How can a binder cover hydrophobic side chains while also satisfying the charged and polar groups among them? That is the problem posed by this largely helical site on alkyl hydroperoxide reductase AhpD from Desulfovibrionales, where phenylalanines and leucines share a surface with histidines, amides, lysines and acids. Burying nonpolar surface generally pays, whereas burying a polar group without a partner carries a cost.

The target sequence: MEPAEKATELFRQMNKNRRDVFKAYQSFTSSIKKGSSIEDKYQSLILIACSILSQCDMCISLHVQNAATHGATKDEIIDAGLLAVAMGGSPRMMYMRHIYEEVDKLFD

The starting binder, a nanobody (VHH): EVQLVESGGGLVQPGRSLTLSCAASGFTFDDNWSGWYRQAPGKQRELVAAIYKDNIVYADSVKGRFTISRDNAKNSIYLQMNSLRPEDTALYYCAASEDRTYFYYWGQGTQVTVSS

Computed backbone of the complex, before any changes:
Amino acid sequence: MEPAEKATELFRQMNKNRRDVFKAYQSFTSSIKKGSSIEDKYQSLILIACSILSQCDMCISLHVQNAATHGATKDEIIDAGLLAVAMGGSPRMMYMRHIYEEVDKLFD
Amino acid sequence: EVQLVESGGGLVQPGRSLTLSCAASGFTFDDNWSGWYRQAPGKQRELVAAIYKDNIVYADSVKGRFTISRDNAKNSIYLQMNSLRPEDTALYYCAASEDRTYFYYWGQGTQVTVSS
Repeated sequence: MEPAEKATELFRQMNKNRRDVFKAYQSFTSSIKKGSSIEDKYQSLILIACSILSQCDMCISLHVQNAATHGATKDEIIDAGLLAVAMGGSPRMMYMRHIYEEVDKLFD
Repeated sequence: EVQLVESGGGLVQPGRSLTLSCAASGFTFDDNWSGWYRQAPGKQRELVAAIYKDNIVYADSVKGRFTISRDNAKNSIYLQMNSLRPEDTALYYCAASEDRTYFYYWGQGTQVTVSS
């Protein structure tokens, strides 16, 4: 199962059996983004870098897909991940593999 | 429980049109982020169209042929698919979220098959 599909299954489980917690989390994250001075494309690119630093493969897959949804180019997505490598070093560089896997699927 | 229910899929000939519908319960589309994804056999899910407030995004492969719309009175979103091609054959999913981080809610999908 692909990382983004694993995340979707998690969301279905939380919607079913922990709906109030799940809705509260979405309300919290929505409040962070509501009225943000950073455009959606750049928010998505920043979150790719955060995902690499956090070493979260499901988060990387979802934020790469979200960045593409908001019009980010393949090169912008790769470069966002590389900024995380600049901060986090070799262990984060290994997680760039997930970015390359996702961009290969999203861009011809 | 939030539920998104797609309908309107079917078998159509190339060049024809089809309208997909998605009704929500436990969730209000309103100004929230929502859209349509599709998945062909053996392929990853791909975005088709998304809408957030007044902003609309289309995949390049469907621009000019597909139109997303929202009807807040019916708490539904739609995908008008014109000039259908065999490569549009896929399971079409409705997706929505209360924020723009992820699409947290997904329907079960409705099949669209474009074949002569």

Numbering runs sequentially along each chain rather than following an antibody scheme. The structures and binding outcomes described here are all computed, not measured. Each trial mutates the baseline, the best binder so far, and is compared with it. Mutations carry forward only when a trial produces a new baseline.

Trial 1. What does T101R/Y102I, in the binder's CDR3 loop, do to the starting design?

Prediction: The modelled interaction gets weaker. In the baseline, Thr101 hydrogen-bonds to target Lys33, while Tyr102 rests against target Phe11, Leu62 and His63 and hydrogen-bonds to that histidine. The variant cannot be placed reliably on the target, so its contacts are unknown and neither mutation can be singled out.

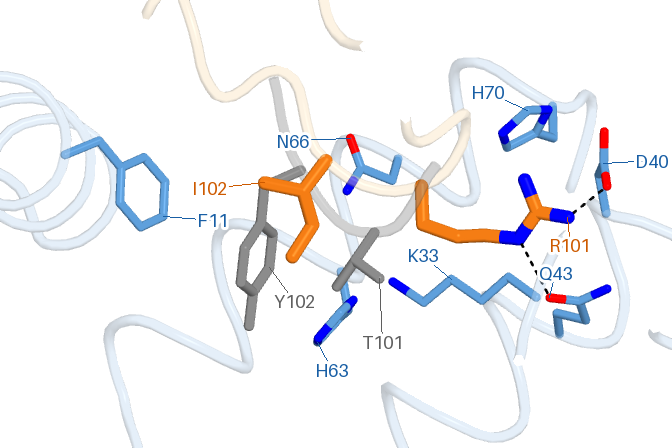
T101R/Y102I near target Phe11, Lys33 and His63, with old side chains in gray, new ones in orange and target residues in blue. Here and below, any dashes link polar atoms that lie close in one sampled model; the text counts only contacts that most of the models share.

Trial 2. How does the binder fare with W33R/R100D, spanning CDR1 and CDR3?

Prediction: This pair weakens the modelled interaction. Binder Trp33 originally lies against target Asn66, and Arg100 forms a salt bridge with target Asp40 and hydrogen bonds to Asn66 and His70. Reversing the charge at 100 would forfeit that bridge, but without a dependable structure for the variant, the cause stays open.

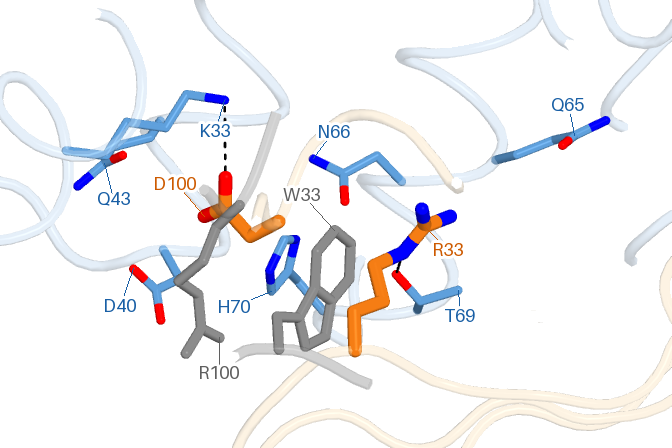
W33R/R100D with target Asp40, Asn66 and His70.

Trial 3. What follows from W33R/V57F/Y102F, one mutation in each CDR?

Prediction: The modelled interaction gets stronger, and all three mutations enter the baseline. Arg33 replaces tryptophan packing with hydrogen bonds to target Asn66, Thr69 and His70. Where Val57 only grazes target Thr69, Phe57 covers Ala68, Thr69 and Leu106. Phe102 gives up tyrosine's hydrogen bond but stays against target Phe11, Leu62 and His63. Better polar matching and extra burial may both help, although the whole binder also shifts, so the credit cannot be divided.

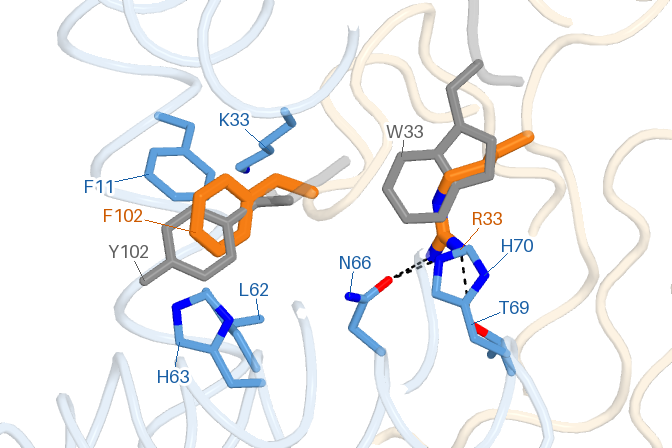
W33R and Y102F with target Phe11, Leu62, His63, Asn66, Thr69 and His70.

Trial 4. What is the effect of D99G/T101G/Y104Q in CDR3?

Prediction: The result is a weaker modelled interaction. Asp99 and Thr101 hold target Lys33 through a salt bridge and a hydrogen bond, respectively, whereas the glycines make no lasting contact. Gln104 hydrogen-bonds to target Gln26 but lacks tyrosine's packing against Phe11, Phe22 and Gln26. Lost contacts and a floppier loop are both plausible causes.

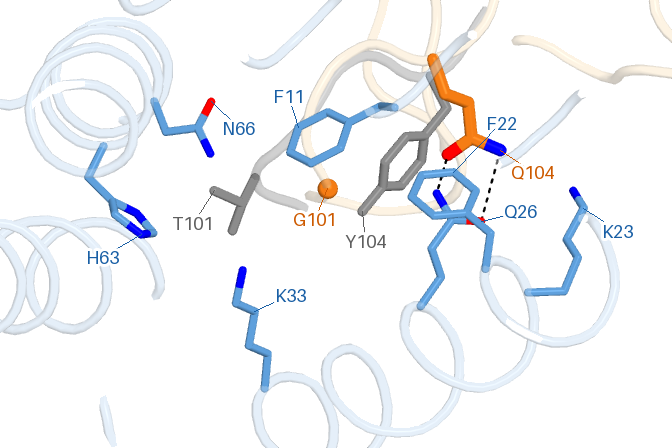
T101G and Y104Q with target Phe11, Phe22, Gln26 and Lys33.

Trial 5. Where does F57H/T101D, in CDR2 and CDR3, leave the design?

Prediction: The modelled interaction becomes far weaker. The mutations replace Phe57, which covers target Ala68, Thr69 and Leu106, and Thr101, which touches target Lys33 and Asn66. Polar histidine may suit the first patch poorly, but no trustworthy arrangement of the complex emerges to support that idea.

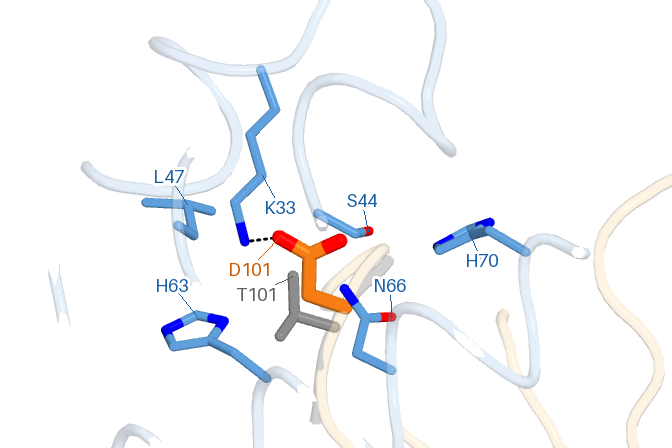
T101D with target Lys33, Asn66 and His70.

Trial 6. How does the interface respond to T101E/Y104N in CDR3?

Prediction: The modelled interaction weakens. Glu101 turns threonine's hydrogen bond to target Lys33 into a salt bridge, but binder Asp99 loses its own bridge to that lysine. Asn104 only brushes target Asn15, Phe22 and Gln26, and no longer reaches Phe11. Exchanging one salt bridge for another probably cannot repay the lost aromatic packing.

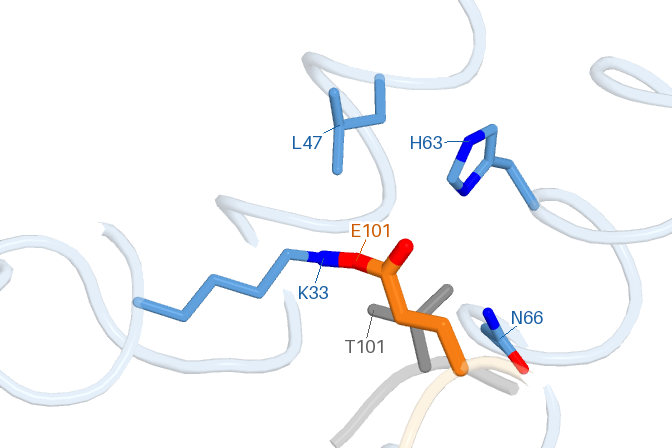
T101E with target Lys33, His63 and Asn66.

Trial 7. What happens with R33Q/F57I, in CDR1 and CDR2?

Prediction: A weaker modelled interaction results. Gln33 keeps a hydrogen bond to target His70 but drops arginine's bonds to Asn66 and Thr69. Ile57 touches target Ala68 without spanning to Thr69 and Leu106, and binder Asp60 loses its hydrogen bonds to the target backbone at Leu106 and Asp108. Both replacements may lack the necessary reach.

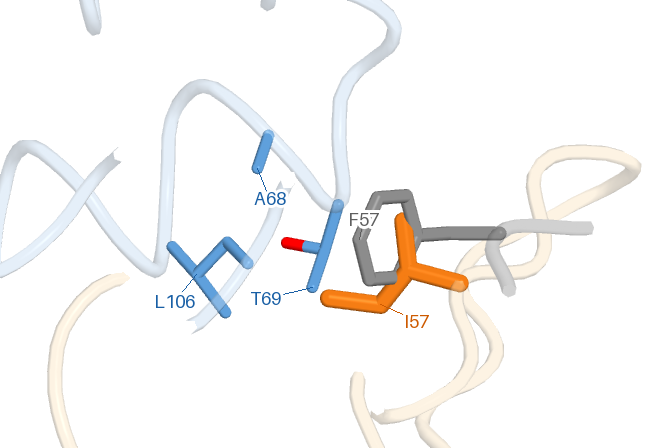
F57I with target Ala68, Thr69 and Leu106.

Trial 8. What comes of the adjacent CDR3 mutations R100Q/T101D?

Prediction: Together they strengthen the modelled interaction and give a new baseline. Gln100 trades arginine's salt bridge with target Asp40 for hydrogen bonds to Asp40 and Gln43. Asp101 forms a salt bridge with target Lys33, where threonine offers a hydrogen bond, and also bonds to His70. An acid beside this lysine seems a good match. Since T101D also appears in trial 5, suspicion there falls on F57H, though the residue at 100 differs too.

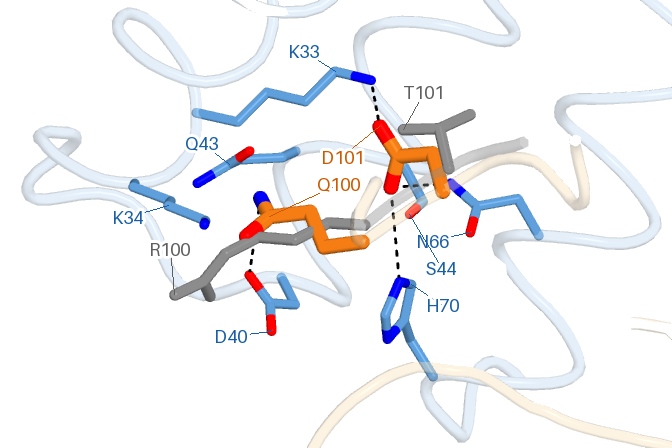
R100Q/T101D with target Lys33, Asp40, Gln43 and His70.

Trial 9. How does D101Q/F102D, also in CDR3, compare with the baseline?

Prediction: Its modelled interaction is weaker. Neutral Gln101 still lies against target Lys33 and finds other hydrogen bonds, but cannot form the salt bridge. Asp102 bonds to target Asn66 and abandons phenylalanine's contacts with Phe11, Leu62 and His63. A small carboxylate is probably a poor substitute for a ring on that largely nonpolar patch.

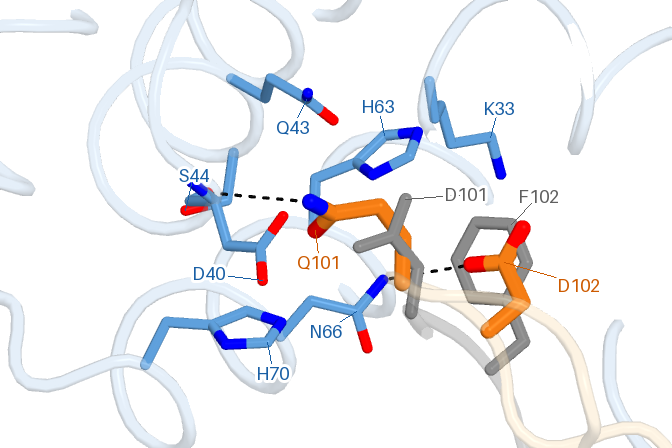
D101Q/F102D with target Lys33, Asp40, His63 and Asn66.

Trial 10. What does R33T/F57Y do in CDR1 and CDR2?

Prediction: It makes the modelled interaction weaker. Arg33 packs and hydrogen-bonds at target Thr69 in this baseline, whereas the shorter Thr33 hardly reaches it. Tyr57 gains a hydrogen bond to the backbone of target Leu106 but also leaves Thr69, while binder Leu47 and Asp60 lose contacts with Leu106. These losses apparently outweigh the gains.

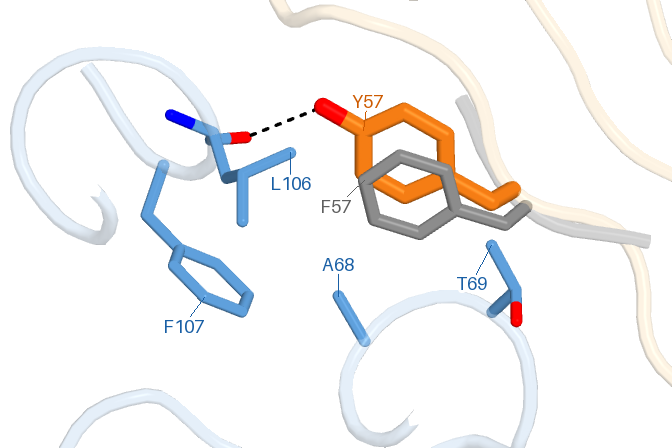
F57Y with target Ala68, Thr69, Leu106 and Phe107.

Trial 11. What is the outcome of D99S/Q100D in CDR3?

Prediction: The modelled interaction grows stronger, and this variant becomes the baseline. Ser99 gives up the salt bridge to target Lys33 and only skims the surface. Asp100 hydrogen-bonds to target His70 and, through its backbone, to Lys33, but replaces glutamine's bonds to Asp40 and Gln43 with a like charge near Asp40. These local changes do not explain the gain. New contacts elsewhere may contribute, including a salt bridge from binder Glu98 to target Lys23 and packing of binder Tyr37 on target Gln65.

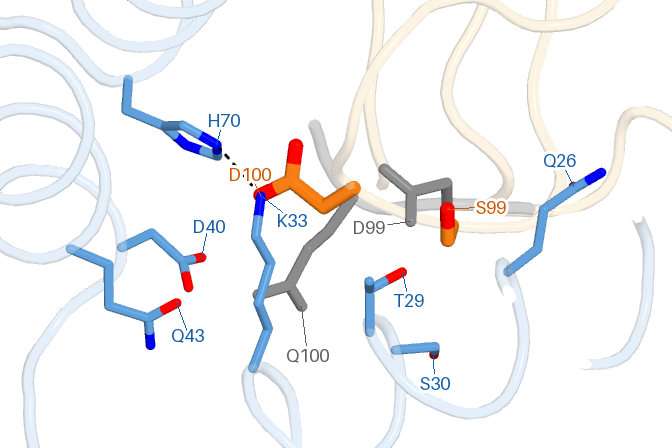
D99S/Q100D with target Thr29, Lys33, Asp40 and His70.

Trial 12. How does the design respond to D101G/F103P/Y104Q in CDR3?

Prediction: The modelled interaction gets much weaker. Gly101 loses the salt bridge to target Lys33. Gln104 touches target Phe22 and hydrogen-bonds to Gln26, but loses Phe11. Binder position 103 makes little contact before or after, though proline could reshape the loop. Framework residues Tyr37, Gln39 and Arg45 also lose contacts, suggesting a disturbance well beyond CDR3.

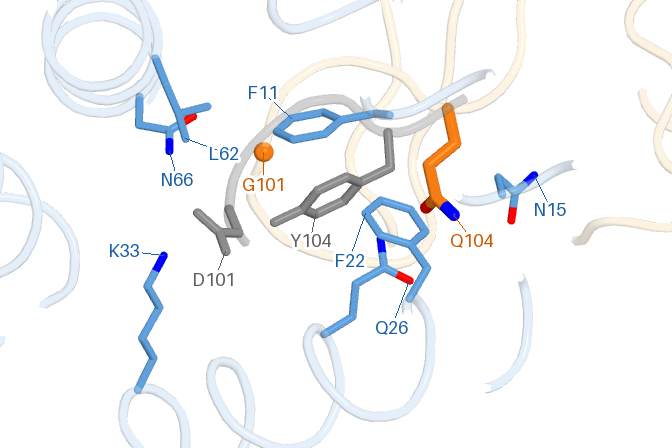
D101G and Y104Q with target Phe11, Phe22, Gln26 and Lys33.

Trial 13. What follows from R33G/F102L, in CDR1 and CDR3?

Prediction: A far weaker modelled interaction follows. Gly33 cannot supply arginine's hydrogen bond to target Asn66. Leu102 retains target Phe11 and Leu62 but loses His63, hinting that hydrophobicity alone does not replace a flat ring. Framework contacts with target Glu5, Thr8 and Gln65 also suffer, and the share due to each mutation is unknown.

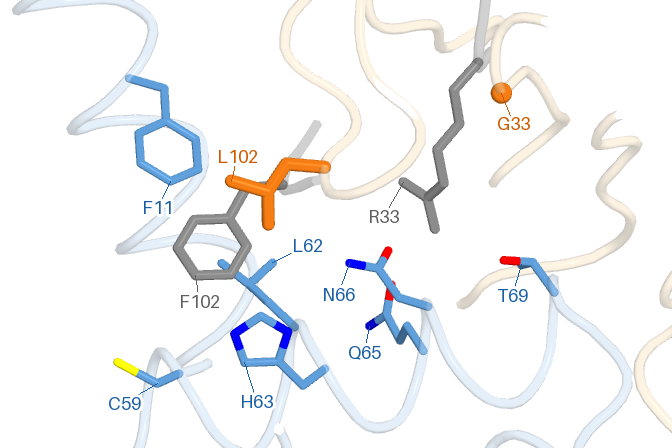
R33G/F102L with target Phe11, Leu62, His63 and Asn66.

Trial 14. What is the effect of A59V/Y105N, in CDR2 and CDR3?

Prediction: The modelled interaction weakens sharply. Val59 settles against target Leu106, which alanine scarcely reaches, while Asn105 keeps only a trace of tyrosine's contact with target Asn15. Such modest changes hardly explain so large a drop. Contacts lost by framework Tyr37, Gln39 and Gln44 suggest that the binder sits less well overall.

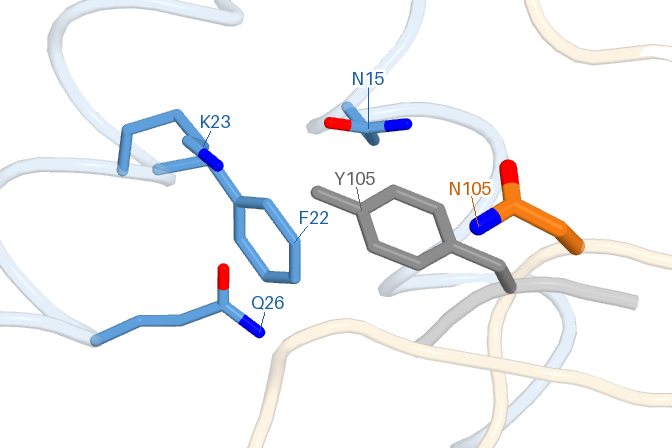
Y105N with target Asn15, Phe22 and Gln26.

Trial 15. What happens with D101G/Y104Q when binder Phe103 stays in place?

Prediction: Again the modelled interaction is far weaker, so the proline of trial 12 is not needed for a large loss. Gly101 forfeits the salt bridge to target Lys33, and Gln104 offers a hydrogen bond to target Gln26 in place of packing across Phe11, Phe22 and Gln26. New salt bridges from binder Asp100 to target Lys33 and binder Lys53 to target Asp40 evidently do not compensate.

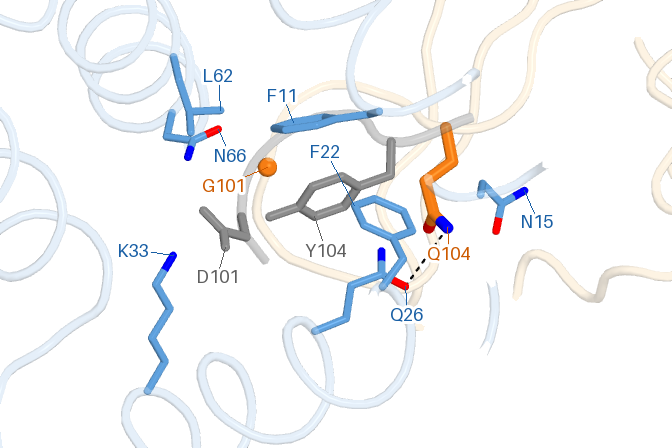
D101G/Y104Q with target Phe11, Phe22, Gln26 and Lys33.

Trial 16. How does Y52K/D100Y, in CDR2 and CDR3, fare?

Prediction: The modelled interaction comes out weaker. Lys52 exchanges tyrosine's contact with target His70 for a salt bridge to Asp40. Tyr100 removes the like-charge pairing and lies along target Lys33, Lys34 and Asp40, but loses aspartate's hydrogen bonds to Lys33 and His70. Both positions let go of His70, which may cost more than the improved charge matching returns.

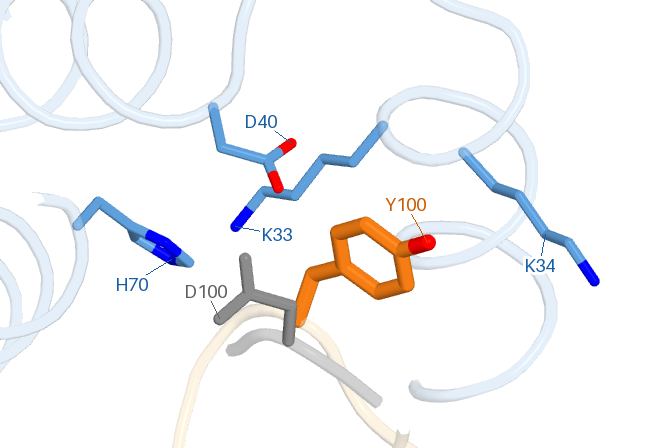
D100Y with target Lys33, Lys34, Asp40 and His70.

Trial 17. What does D100G/F102P do in CDR3?

Prediction: It leaves the modelled interaction much weaker. Gly100 replaces the hydrogen bonds to target Lys33 and His70 with a backbone bond to Asn66. Pro102 touches target Leu62 and His63 but misses Phe11. Glycine and proline may also alter the loop's shape, consistent with contacts lost at framework Tyr37, Gln39 and Gln44.

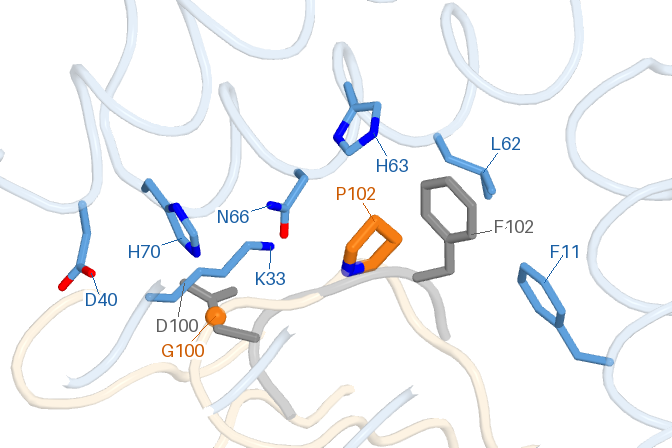
D100G/F102P with target Phe11, Lys33, Leu62, His63 and His70.

The best design overall comes from trial 11. It carries W33R/V57F/D99S/R100D/T101D/Y102F relative to the start, its modelled interaction is far stronger, and its interface is predicted with confidence.

Its sequence: EVQLVESGGGLVQPGRSLTLSCAASGFTFDDNRSGWYRQAPGKQRELVAAIYKDNIFYADSVKGRFTISRDNAKNSIYLQMNSLRPEDTALYYCAASESDDFFYYWGQGTQVTVSS

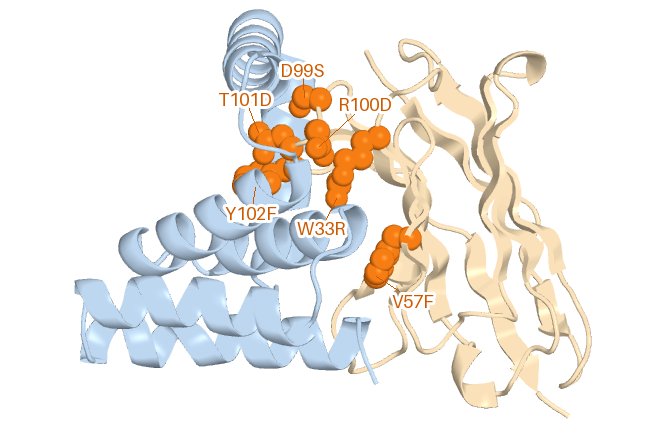
The whole final complex, with the target in pale blue, the binder in pale orange and side chains that differ from the start as orange spheres.

What, then, does this target want from a binder? Because the mutations come in groups, preferences at single positions are inferences. The predictions favor aromatic rings on the nonpolar patches: binder Phe102 against target Phe11, Leu62 and His63, Tyr104 against target Phe11, Phe22 and Gln26, and Phe57 against target Ala68, Thr69 and Leu106. Binder Tyr52 and Tyr105 add packing at target His70 and Asn15, respectively.

Around these rings, the predictions favor a long hydrogen-bond donor, Arg33, near target Asn66, and an acid, Asp101, paired with target Lys33. Binder position 100 appears to need a polar residue that bonds to target His70, with the preferred charge depending on context: aspartate features in both a loss and a gain. Serine suffices at 99 when acids occupy 100 and 101.

The predictions disfavor variants that swap the rings for smaller or more polar groups, shorten Arg33, or put glycine or proline into CDR3. They also favor preserving the framework contacts of Tyr37, Gln39, Gln44 and Arg45, since a new salt bridge or hydrogen bond often fails to offset what is lost elsewhere.